User: The target is a bacterial adenosylcobinamide kinase, with this sequence: MAEIILITGGSRSGKSGYAQRLAEAIPGPRAYIATCPVIDPETAERVGKHREARRSSDWETIEETVDLAGAIRRSAAYRVILVDCLTLWVNSLLYEAEKRGDLITEEITAVRCREVIDACGTFPGTIIFVTNELGMGIIPDNETARRFRDCAGRCNQIIAEAAGAVTLLVSGIPFPLKR

The starting minibinder is: DERLRKLLERLKDRYKIQLQILLDQFDDDDDGGDGDDDDVEEIIKAFDKKFLRMFKEVVKKSS

Predicted complex (target, then binder):
């Protein structure tokens, strides 16, 4: 059973840097699961260079935009998995479904999030999820943004319930919400 | 035609959300790298180019 840690915060909160430092405090090989869509080789190269320049040694980058549960299952060799971020993952789920003419609901998002938690159950180490606090802002003015906010918020709730620790970053200061 | 317009607007909005989250991710990780701002601009340009290519393909497939 994995130790699940959720790091959340708003824009420019320091959440990604904090999560990276937390992962680096744990000795052993580390996997970074990048949930950003990589569309072409030129973009992939640039994104990869930036992430590696900001990472210390002993990191392996795994690119997976949709099958997050599968990426976690394939990472059994690592001691620490850092997923950055759940918000991009949820948006990627919505994006790929919309291209097919499908609509993802909060209920479908919940199923996908529970599949991620199931995958965590097979991992013996530490998994750190980074996410955004989206529900504290002004109601978005379009359906696409509202659907994203609602689905990402549902995902955050489900992951936070399963997590052993939840930390909120505000202005670079970590505040534990769950210990 | 109206369906195509709605689909393209939805994809544009989704793309903007992806870009916003990605840029926030880079800003969170960067607390002083001078070259990172130029690299963020390059990433934005690459994403915009990829979006335009996808946009044109969707329009073609819908004709």
């Amino acid at each position: 059973m994995a130790e699940i840690i959720l790091i959340t915060g708003g824009s420019r909160s320091g959440k990604s840097g904090y999560a990276q430092r937390l992962a680096e405090a744990i000795p052993g090989p580390r996997a970074y699961i990048a949930t950003c869509p990589v569309i072409d080789p030129e973009t992939a190269e640039r994104v990869g260079k930036h992430r590696e320049a900001r990472r210390s040694s002993d990191w392996e980058t795994i690119e997976e935009t949709v099958d997050l549960a599968g990426a976690i299952r394939r990472s059994a060799a690592y001691r620490v998995i850092l997923v950055d971020c759940l918000t991009l993952w949820v948006n990627s789920l919505l994006y790929e479904a919309e291209k097919r003419g499908d609509l993802i609901t909060e209920e479908i998002t919940a199923v996908r999030c529970r599949e991620v938690i199931d995958a965590c159950g097979t991992f013996p180490g530490t998994i750190i999820f980074v996410t955004n606090e989206l529900g504290m802002g002004i109601i978005p003015d379009n359906e696409t943004a509202r659907r994203f906010r609602d689905c990402a918020g549902r995902c955050n709730q489900i992951i936070a319930e399963a997590a052993g620790a939840v930390t909120l970053l505000v202005s670079g200061i970590p505040f534990p919400l769950k210990r | 035609d109206e369906r195509l317009r709605k689909l393209l607007e939805r994809l544009k909005d989704r793309y903007k959300i992806q870009l916003q989250i990605l840029l926030d991710q880079f800003d969170d990780d960067d607390d002083g790298g001078d070259g990172d701002d130029d690299d963020v601009e390059e990433i934005i340009k690459a994403f915009d180019k990829k979006f335009l290519r996808m946009f044109k393909e969707v329009v073609k497939k819908s004709s």

How does it sit?

Expert: It has two helices joined by an acidic loop. The first helix lies along the target's L88, N91, Y95, T144 and F148, and its end and the loop meet the target's S11 to S16. The second helix rests near the target's T43, R46 and H50. All structures and outcomes here are computed, with each change judged by how a model rates the predicted interface.

User: What does R14L do, in the first helix?

Expert: Binder R14 touches the target's L94, Y95 and T144, hydrogen bonds to N91 and forms a salt bridge with E98. The replacement is predicted to strengthen binding, and this candidate becomes the baseline. Leucine keeps those three contacts and the backbone bond to N91, while binder R10 takes over the salt bridge. A compact hydrophobic side chain probably suits this largely nonpolar patch.

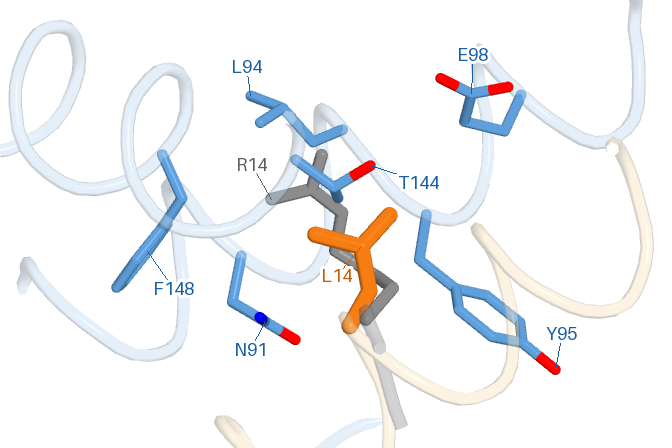
R14L, with the old side chain gray, the new one orange, and target residues including N91, L94, Y95 and T144 blue. Each close-up shows one of several predicted models, with close polar atoms joined by dashes; the text follows the consensus of the predictions, so the two can differ.

User: And D28E, in the loop?

Expert: In the new baseline, D28 only grazes the target's R12, S16 and G17. Predicted binding is essentially unchanged, so D28 stays. Glutamate hydrogen bonds to the target's K15 and S16 and pairs with the lysine's charge, but binder Q18 loses its bond to target N91, which may offset the gain.

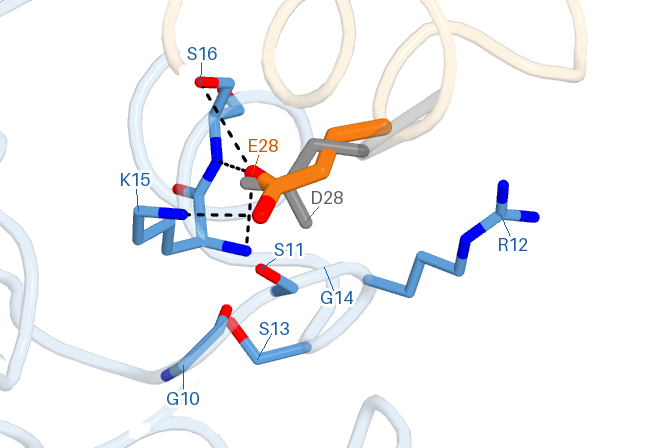
D28E beside target residues G10 to S16.

User: What about D39E, in the second helix?

Expert: D39 has just a faint contact with target R46. The predicted effect is neutral, and the baseline stands. Glutamate is equally peripheral, so the extra length seems to offer little.

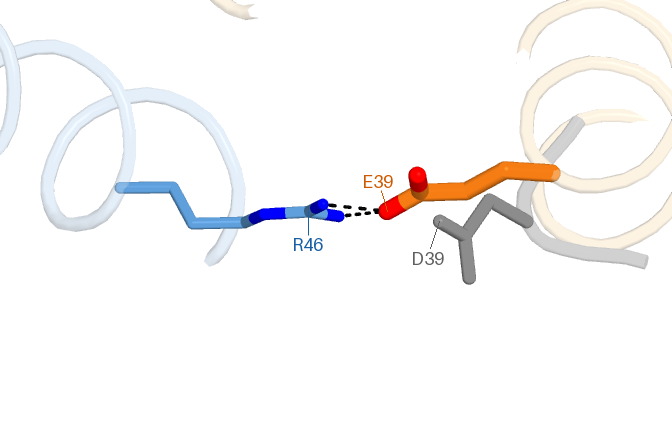
D39E near target R46, with the old binder overlaid on the new pose.

User: How does Q25M fare?

Expert: Q25, late in the first helix, hydrogen bonds to the side chain and backbone of target D84. Binding is predicted to stay about level, and the replacement is not kept. Methionine lies against the target's D84 and L88, perhaps trading polar bonds for packing of similar value.

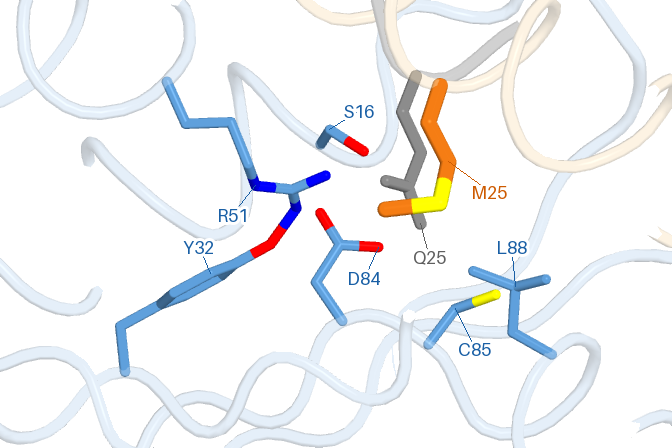
Q25M among target R51, D84, C85 and L88.

User: And next door, D24L?

Expert: D24 hydrogen bonds to target S11 and the R12 backbone, and forms a salt bridge with K15. Leucine is predicted to weaken binding, so D24 remains. Only the contact with S11 survives, which suggests that this polar, positive site needs a partner able to accept hydrogen bonds.

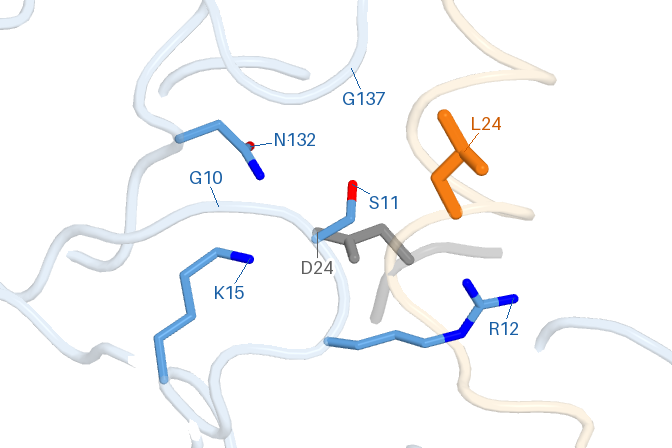
D24L with target S11, R12, K15 and N132.

User: What happens with D39G?

Expert: This removes a side chain that merely brushes target R46. The model predicts no real change in binding, and the baseline is retained. Glycine stays marginally near R46, while binder K50 loses a salt bridge to target D40. The aspartate appears dispensable.

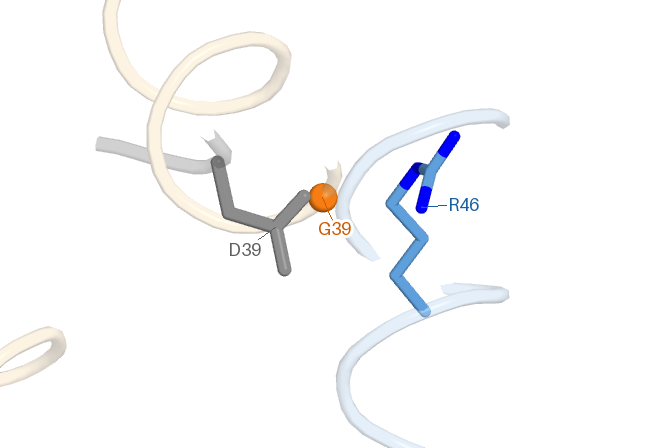
D39G near target R46, with the old binder superimposed on the new pose.

User: What about L11G+L22Y?

Expert: Both are in the first helix, where L11 touches the target's Y95 and K99, and L22 touches its C36, V47 and L88. Together they have a negative predicted effect and are dropped. The model cannot place this binder reliably. Glycine may cost packing and helix stability, and tyrosine may crowd its site, but the pair cannot separate these explanations.

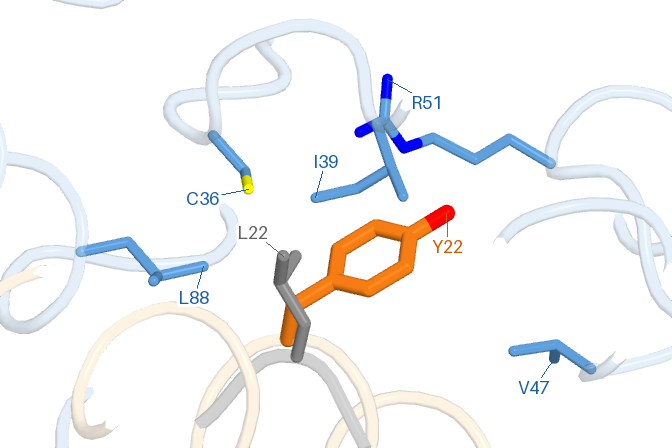
L22Y among target C36, V47 and L88.

User: And L11A alone?

Expert: That shortens the side chain resting on the target's Y95 and K99. Weaker binding is predicted, so L11 stays. The pose is again uncertain. Since alanine favors helices, lost hydrophobic contact is the likelier cause, and the same loss could account for the glycine result.

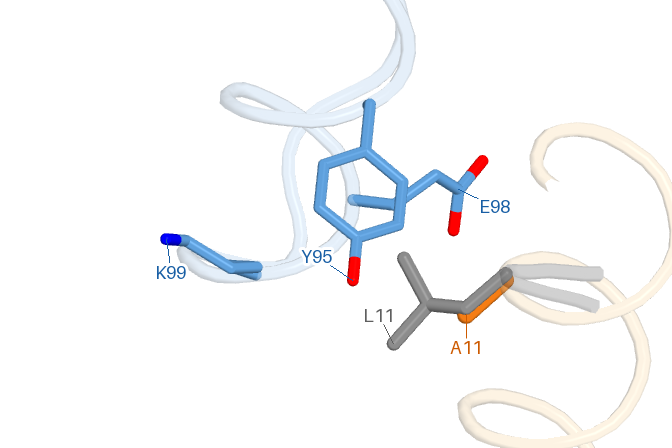
L11A beside target Y95, E98 and K99.

User: What does D39Q do?

Expert: It removes the charge at the glancing contact with target R46. Predicted binding holds steady, as does the baseline. Glutamine finds no consistent partner, another sign that this position contributes little.

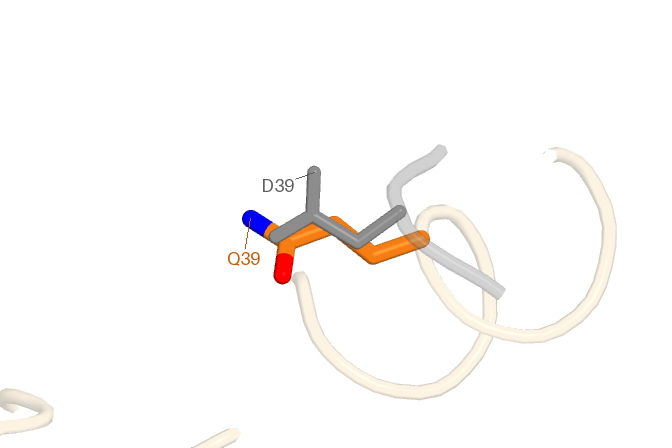
D39Q, with the old binder overlaid on the new pose and no target residue close enough to draw.

User: How about L14M?

Expert: L14 sits against the target's L94, Y95 and T144, with its backbone bonded to N91. The predicted effect is negative, and leucine is retained. No dependable pose emerges, so contacts cannot explain the result. Methionine is also hydrophobic, which hints that leucine's branched shape matters.

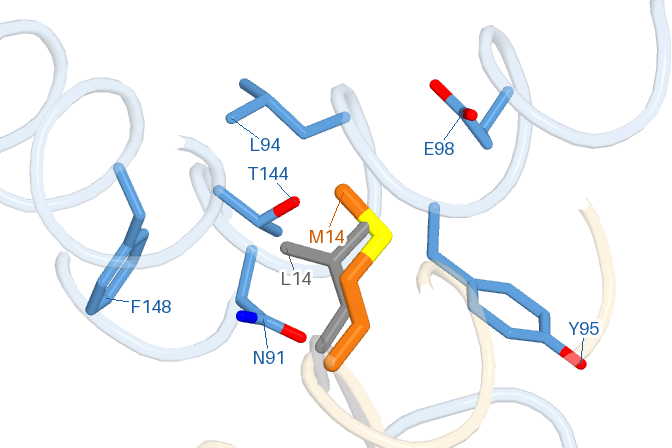
L14M among target N91, L94, Y95 and T144.

User: And D28Y+D39W?

Expert: Both aspartates have only light contacts, D28 around the target's R12, S16 and G17, and D39 with its R46. The pair makes little difference to predicted binding and is not carried forward. Tyrosine skims the target's S16 and G17, while tryptophan lies against its R46 and H50. Both positions seem to have room for bulk.

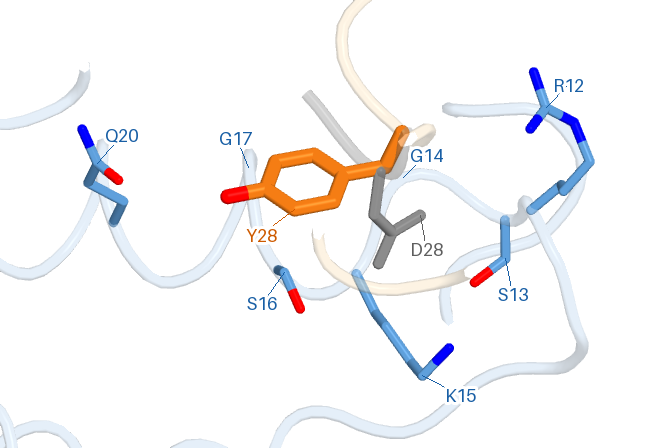
D28Y beside target R12 to G17 and Q20.

User: What about L14N+D29A?

Expert: L14 covers the patch around target Y95, and D29, in the loop, forms a salt bridge with target R54. This candidate is predicted to weaken binding and is set aside. Its placement is uncertain. A polar residue on the nonpolar patch, the lost charge pair, or both could be responsible.

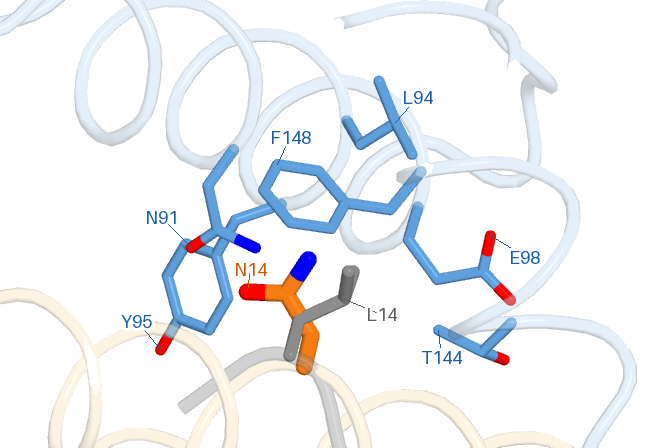
L14N with target N91, L94, Y95 and T144.

User: What does G33F do?

Expert: G33 is a loop residue with no lasting target contact. The predicted effect is negligible, so glycine stays. Phenylalanine finds no partner either, presumably because this stretch lies away from the interface.

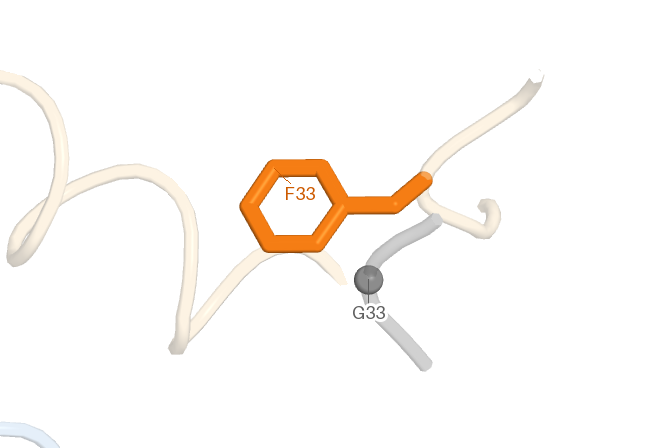
G33F, with the old binder superimposed on the new pose and no target residue near enough to show.

User: And F26K?

Expert: F26, near the end of the first helix, touches the target's V47 and H50. Binding is predicted to be much the same, leaving the baseline in place. Lysine keeps the H50 contact and loses V47, so the aromatic ring appears optional.

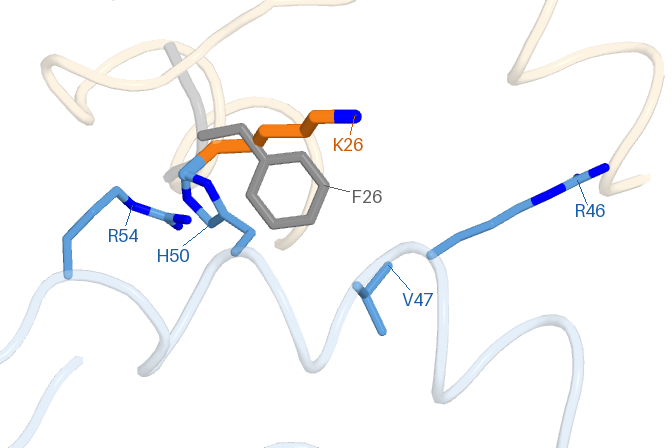
F26K near target R46, V47, H50 and R54.

User: How does D29E+M54D fare?

Expert: D29 has its salt bridge to target R54, while M54, in the second helix, has no stable target contact in the baseline. The pair is predicted to strengthen binding greatly and becomes the new baseline. E29 still touches target R54 but loses the salt bridge. D54 hydrogen bonds to target Y95 and forms a salt bridge with K99, and binder D28 gains a bond to target S16. Anchoring the second helix through D54 is a plausible reason, although neither replacement is tested alone.

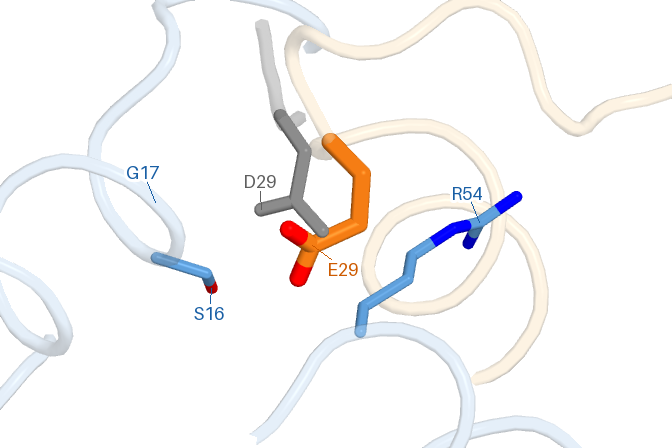
D29E with target S16, G17 and R54.

User: Which design is best overall?

Expert: R14L+D29E+M54D, which has a confidently modelled interface and is predicted to bind far more strongly than the start: DERLRKLLERLKDLYKIQLQILLDQFDDEDDGGDGDDDDVEEIIKAFDKKFLRDFKEVVKKSS

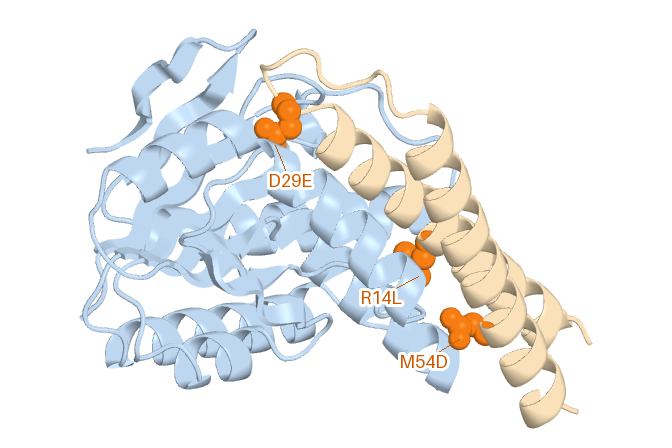
The final complex, with the target pale blue, the binder pale orange and the changed side chains as orange spheres.

User: What does this target want from a binder?

Expert: The predictions favor leucines at binder positions 11 and 14, against the surface around target Y95, and an aspartate at 24, facing the target's S11, R12 and K15. They also favor E29 and D54 as a pair, with D54 reaching the target's Y95 and K99. Binder I17, I21 and L22 extend the hydrophobic face, though none is varied alone.

Positions 25, 26, 28, 33 and 39 tolerate the replacements tried, without predicted gain even where contacts are added. The predictions argue against shrinking L11, exchanging L14 even for the similarly hydrophobic methionine, or putting a nonpolar side chain in place of D24.